User: The target is the RelA/SpoT domain-containing protein from Schleiferilactobacillus shenzhenensis.

Target sequence: MEKVYLDFTTQFSSRMDINPFNQRKTTIRQLVDNPEYQKVMTEYWRALTNFQEIDTILGPLQDDHRFEFEYRSKLEDSLYLKIAWYLRKQHDLYVGKSINDLFGGRIILADFRPYEKQILAYLLDKHDTMVSRPYIRDDDTYHALHLYIRKDNFSFPWELQIWDTADVQTNFQAHAAHEERKERRQ

Starting nanobody, numbered sequentially: DVQLVESGGGSVQAGGSLRLSCAASGKNFSNYAMGWFRQAPGKEREGVAAGGWNGRNAYYADSVKGRFTVSLDNAENTVYLQMNSLKPEDTALYYCAALNVGTLLGSGGKPYPYWGQGTQVTVSS

Predicted structure:
């Protein structure tokens, strides 16, 4: 996933009609109020959904029987619902930490839990990788290693989740319960 | 491939210290997440310590935190476990493990652990 992220990010950054902004210093409110920032995000999303190399490189991994791998681009409606939700709750949330899953991957591995802390410790040392903010999320019945792939403050992150097979059913149940709560809050 | 050789085990009285070493052979050592595990008789293998590449971001099991220190010598491709204030409960076979993180991030494949042979630590009261 890291290779295709870098290929896309480099190609998008080379576009002369795009003026990137510092996502660590730009709030969701500022994004909504600034047409040029909105253009960057919408062009990014459009370019991402049309980037054929994603399917060429990642598609074969879904057929690999050594592990389960799934990936998706965020749906346009889901993106705007997420922005609307953040505007109602917290106006000081920054783009880089909020719009962090325009592309998401999930890896499901047997017997991952015994090693998750060893992997987390290595990733926190931040060797020569684009990995940022690795952490173990352990909420009620949800358990996964979360991490983000990001080149710099001017590029949108991609999300990667790593699940143990033992957690799959309870993780999906936790997601369903979370979506029900969001539906009731409209 | 990576080969791991542990050393430094032995017998010591409670309150004593031991230093375990794990010498790694193979290429691309920096691509591997290194950690220490132990297995006492009749118990499952448990993680003890991990990380310490630059003296930062080390993980320790609660039972050893403050007493054990993990470190790395990049020049010698060697991982150390300094064990101080040893207790009889620390008696176990200690293993070094190496996990290829590049496999996980690059191809999405399972990180395959490489294990050493283990070194026995016995703490008498």

Expert: Every structure and binding effect here is a model's presumably reasonable guess, not a measurement.

User: What does Ser30Asp + Arg56Lys + Ser107Arg + Lys110Leu do to the binder?

Expert: It is computed to be about neutral, so the starting nanobody remains the parent sequence. In CDR3, Arg107 gains a salt bridge to target Glu2, while position 110 trades a hydrogen bond to target Ala110's backbone for packing against target Arg66. Asp30 keeps the backbone hydrogen bond to target Tyr122, and Lys56 stays peripheral.

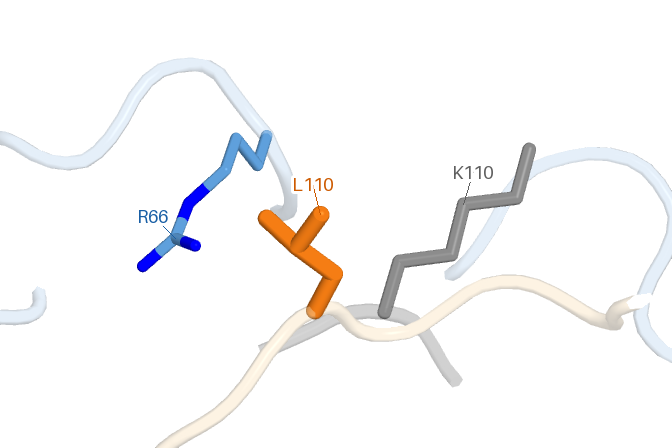
Lys110Leu near target Arg66, with the old binder overlaid on the new pose: old side chain gray, new orange, target blue. Each close-up shows one of several predicted models, with close polar atoms joined by dashes; the text goes by what most predictions agree on, which may be fewer bonds.

User: What about Leu99Pro + Leu105Pro + Ser107Ala + Tyr112His?

Expert: This design is far less likely to bind, by the model, which cannot place it reliably. In the parent sequence, Leu99 rests against target Tyr115, Gln118 and Ile119, and Leu105 forms a backbone hydrogen bond with target Met1. Proline lacks an amide hydrogen and restricts the backbone, so it may distort CDR3.

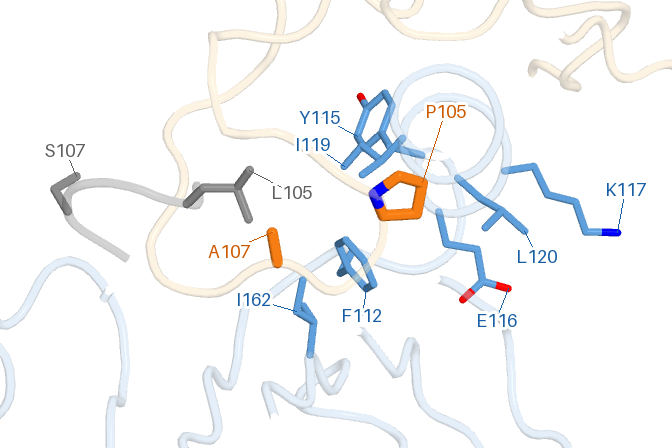
Leu105Pro and Ser107Ala on the parent's pose, near target Phe112, Tyr115 and Ile119.

User: And Gly35Arg + Asn57Ser + Ala97Gly + Leu105Trp?

Expert: That is computed to be strongly unfavorable, with no dependable complex. Binder Gly35 and Ala97 both adjoin target Gln118, where arginine may not fit. Serine may lose Asn57's hydrogen bond to the backbone of target Leu124, and tryptophan could crowd target Val131 and Leu147.

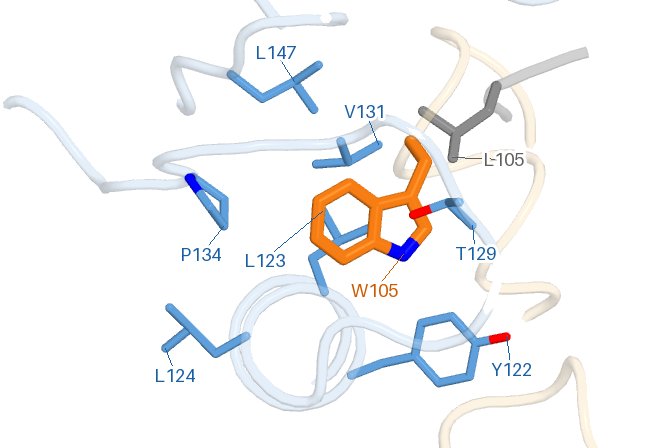
Leu105Trp on the parent's pose, near target Leu123, Val131 and Leu147.

User: How does Asn31Asp + Gly106Ser fare?

Expert: The pair is computed to be favorable and enters the parent sequence. In CDR1, Asp31 still grazes target Tyr122 and now approaches target Lys126, whose charge may suit it. Ser106 loses glycine's backbone hydrogen bond to target Met1, while binder Val101 gains contact with target Ile119. These small shifts don't clearly explain the gain.

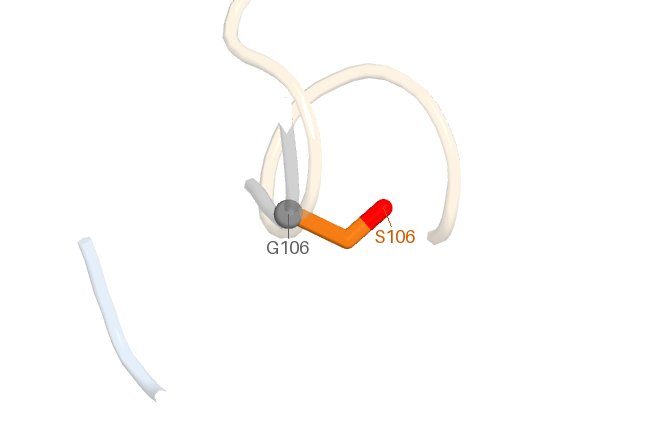
Gly106Ser, with no target residue near enough to draw.

User: What happens with Gly35Tyr + Arg56Tyr + Leu104Ile + Tyr112Trp?

Expert: By the model, binding becomes much less likely, and the placement is uncertain. Binder Leu104 lies against target Ile162, a fit that isoleucine's different branching could disturb. The other positions make only glancing contact, though tyrosine at 35 adds considerable bulk beside target Gln118.

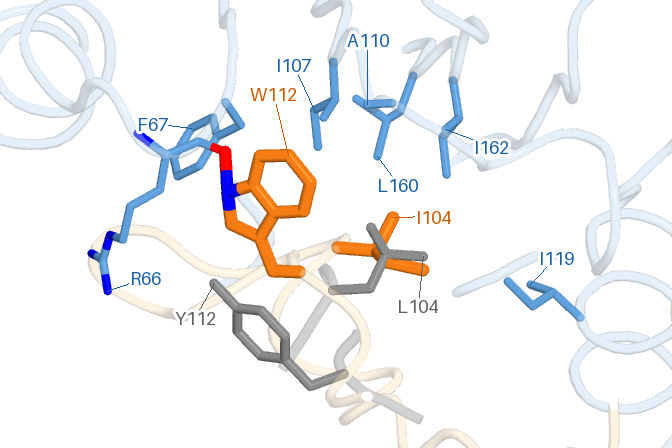
Leu104Ile and Tyr112Trp, with target Arg66, Phe67, Ile119 and Ile162.

User: And Gly52Asp + Tyr59His + Leu105Phe + Gly108Leu?

Expert: These replacements are computed to be highly unfavorable, leaving no trustworthy pose. In CDR2, Asp52 would put a negative charge near target Asp125, and histidine shrinks the ring that Tyr59 sets against target Lys117. Both CDR3 replacements add bulk where contact is light. Any could be responsible.

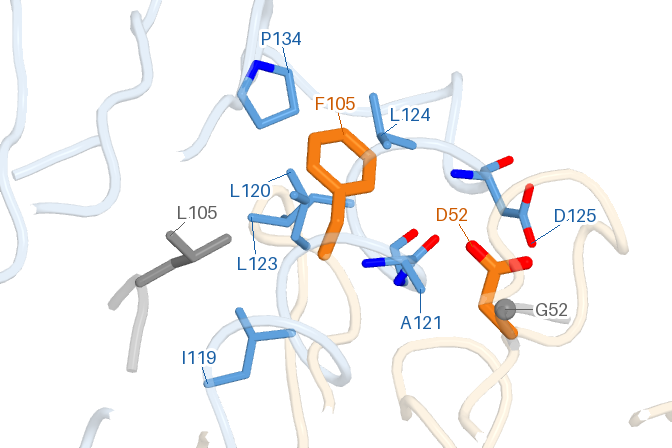
Leu105Phe and Gly52Asp on the parent's pose, near target Tyr122, Leu123 and Asp125.

User: What does Asn28Thr + Met34Phe + Gly108Pro + Lys110Ile give?

Expert: A design far less likely to bind, by the model, with no settled position on the target. Isoleucine cannot make a side-chain hydrogen bond, which may cost Lys110's link to target Ala110, and proline at 108 may block a turn that glycine allows. Binder Asn28 has no steady contact, and Met34 only skims target Gln118.

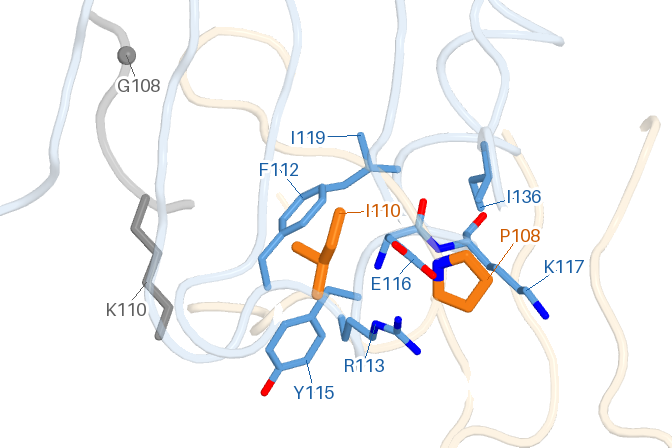
Gly108Pro and Lys110Ile on the parent's pose, near target Phe112, Arg113 and Tyr115.

User: How about Met34Phe + Leu99Ile + Pro111Leu + Pro113Ala?

Expert: This one is more likely to bind, by the model, and becomes the parent sequence. Binder Leu111 extends proline's contact with target Leu109 to Phe112 and Tyr115. Ile99 adds target Ile119 to its contacts with Tyr115 and Gln118, although binder Val101 loses Ile119. Ala113 stays against target Tyr115, and Phe34 remains marginal. In the framework, Phe37 reaches target Pro114 and Trp115 hydrogen-bonds to target Tyr115. Fuller coverage of this hydrophobic patch plausibly helps, but no replacement is isolated.

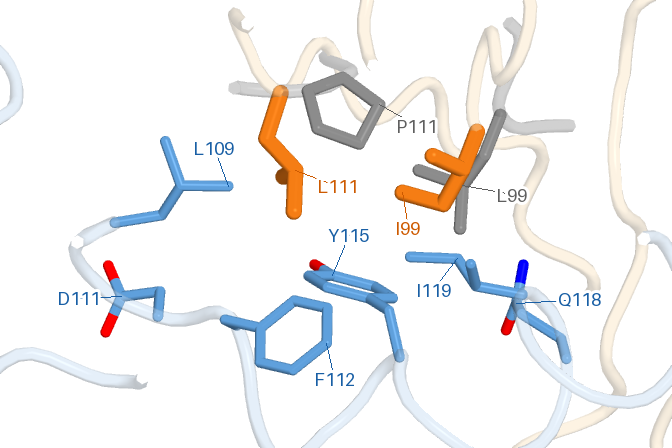
Leu99Ile and Pro111Leu, with target Leu109, Phe112, Tyr115 and Ile119.

User: What follows from Tyr32Phe + Arg56Asn + Ile99Tyr + Gly108Arg?

Expert: The combination is computed to be very unfavorable. The pose shifts, and Tyr99 keeps target Tyr115 but loses Gln118 and Ile119, suggesting that the ring is too large there. The other replaced positions lose their faint contacts. Binder Ala33 also loses its backbone hydrogen bond to target Gln118, and binder Trp53 leaves target Tyr122 and His127.

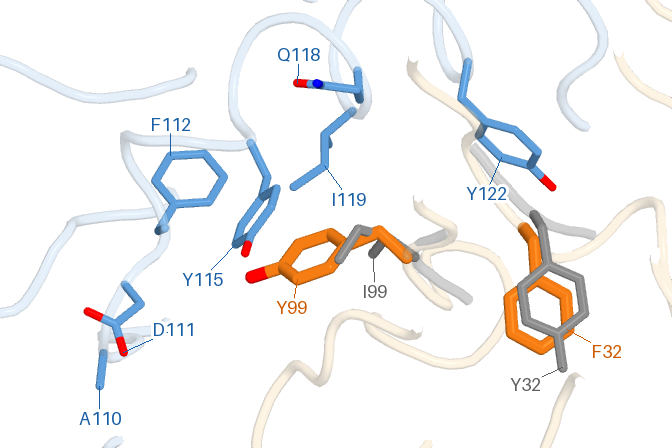
Ile99Tyr and Tyr32Phe, with target Tyr115, Gln118, Ile119 and Tyr122.

User: And Gly35Thr + Asn57Glu + Leu105Phe + Tyr112Gly?

Expert: The model rates it much less likely to bind and finds no convincing arrangement. Binder Asn57 hydrogen-bonds to target Leu124 and Asp125, and glutamate could be repelled by that aspartate. The design also enlarges positions 35 and 105, so the cause is unresolved.

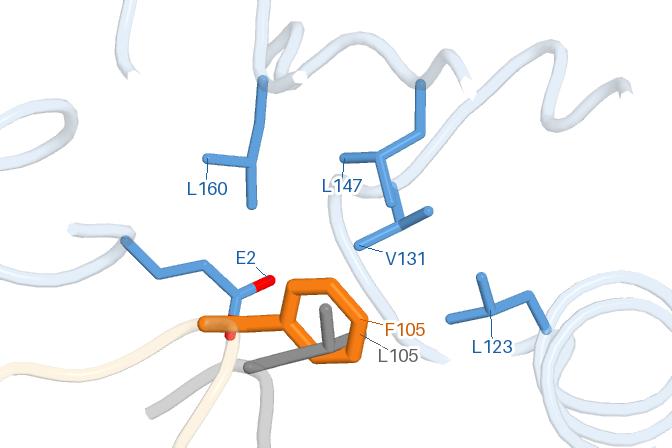
Leu105Phe, with target Leu123, Val131, Leu147 and Leu160.

User: What about Asp31Asn + Ala33Ile + Val101Leu + Leu111Lys?

Expert: A large unfavorable change is computed, and the docking becomes unreliable. Binder Ala33 nestles against target Gln118 and Tyr122, with Val101 also on Tyr122, so larger side chains may push that helix away. Lys111 would bring a charge into the hydrophobic patch that leucine covers.

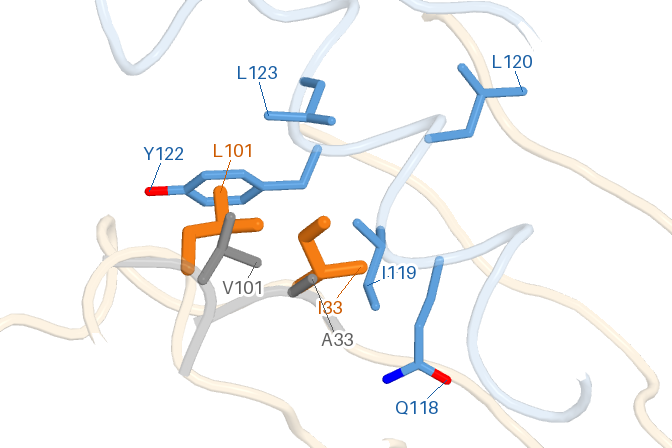
Ala33Ile and Val101Leu on the parent's pose, near target Gln118, Ile119 and Tyr122.

User: How does Ser30Lys + Leu111Asn do?

Expert: It is far less likely to bind, by the model, and has no credible pose. Polar asparagine probably suits target Leu109, Phe112 and Tyr115 poorly. Binder Ser30's hydrogen bond to target Tyr122 involves the backbone and might survive replacement, but lysine could still contribute to the loss.

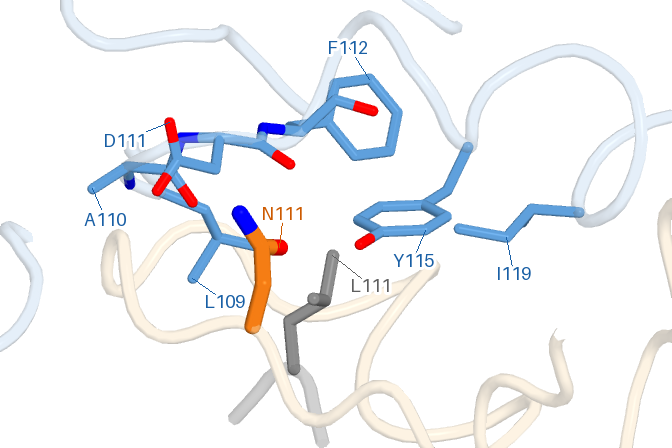
Leu111Asn on the parent's pose, near target Leu109, Phe112 and Tyr115.

User: And Tyr32Met + Gly108Asn?

Expert: This pair is computed to be sharply unfavorable, with no well-defined complex. Contacts explain little: binder Tyr32 just brushes target Tyr122, as Gly108 does target Leu61 and Phe67. Either residue may instead support its own loop's shape.

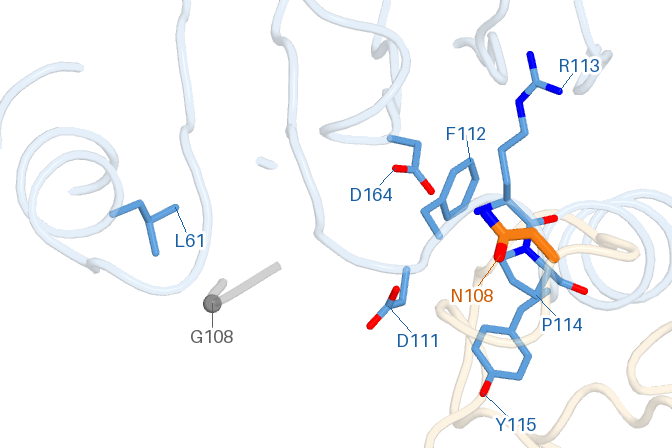
Gly108Asn on the parent's pose, near target Leu61, Phe112 and Tyr115.

User: What does Ser30Asp + Phe34Met + Ile99Leu + Lys110Leu do?

Expert: The model makes it less likely to bind. Leu99 meets the same target residues as isoleucine, Asp30 adds a backbone hydrogen bond to target Lys126, and Leu110 settles against target Arg66 and Phe67. However, binder Leu111 loses target Phe112, binder Phe37 loses target Pro114, and binder Trp53 loses target His127. Since Ser30Asp and Lys110Leu appeared in a neutral design, the reversions at 34 and 99 are plausible, unproven causes.

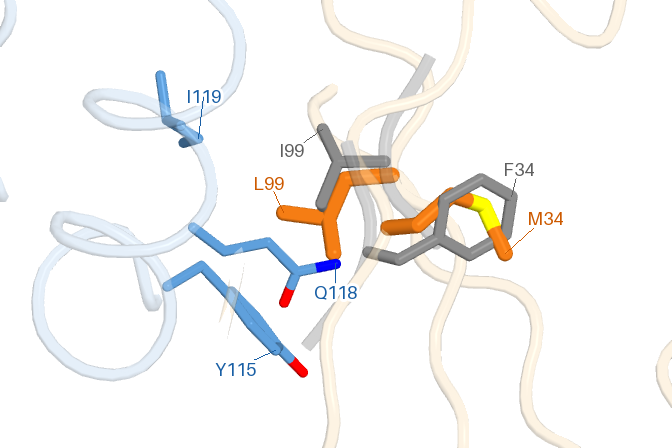
Ile99Leu and Phe34Met, with target Tyr115, Gln118 and Ile119.

User: And Asn54Ser + Gly102Arg + Leu105Ile + Lys110Glu?

Expert: This set is computed to be favorable and is carried forward. Binder positions 54 and 102 previously had no steady contact; now Ser54 hydrogen-bonds to target Asp125 and Arg102 forms a salt bridge with target Glu2. Glu110 pairs with target Arg66, where lysine offered a like charge. Ile105 touches the target lightly, as leucine did. Binder Ser106 also gains a hydrogen bond to target Glu2, while Ile99 loses target Gln118. Better polar pairing probably helps, though the credit cannot be divided.

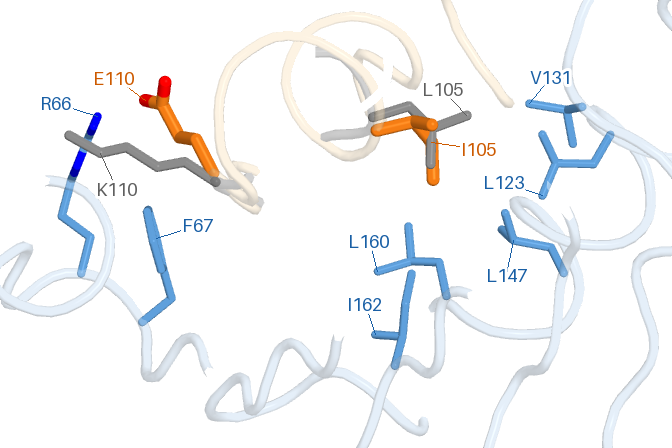
Leu105Ile and Lys110Glu, with target Arg66, Phe67, Val131 and Leu147.

User: Which design is best overall, and what does this target want?

Expert: The last one, which by the model is far more likely to bind than the start and has a confidently predicted interface.

Final sequence: DVQLVESGGGSVQAGGSLRLSCAASGKNFSDYAFGWFRQAPGKEREGVAAGGWSGRNAYYADSVKGRFTVSLDNAENTVYLQMNSLKPEDTALYYCAAINVRTLISSGGELYAYWGQGTQVTVSS

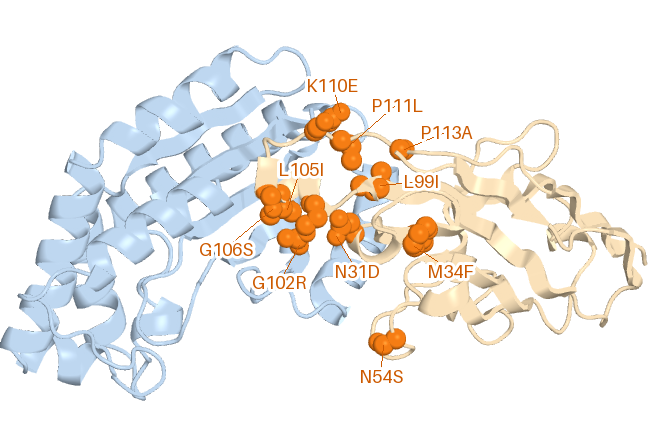
The final complex, with the target pale blue, the binder pale orange and side chains that differ from the start as orange spheres.

The predictions favor hydrophobic cover along the target helix bearing Tyr115, Gln118, Ile119 and Tyr122. The binder supplies small Ala33 and Ala97, with backbone hydrogen bonds to target Gln118; aliphatic Ile99, Val101 and Leu104; and aromatic Phe37, Trp53, Tyr59 and Trp115. Binder Leu111 extends that cover to target Leu109 and Phe112.

Around this core, they favor complementary polar groups: binder Ser54 and Asn57 for target Asp125, binder Arg102 and Ser106 for target Glu2, and binder Glu110 for target Arg66.

In the binder, they argue against replacing Gly35 or Gly108, enlarging Ala33, putting proline or aromatic rings at 99 or 105, and making 111 polar. Each of these comes from designs with several replacements, so the cautions are inferences.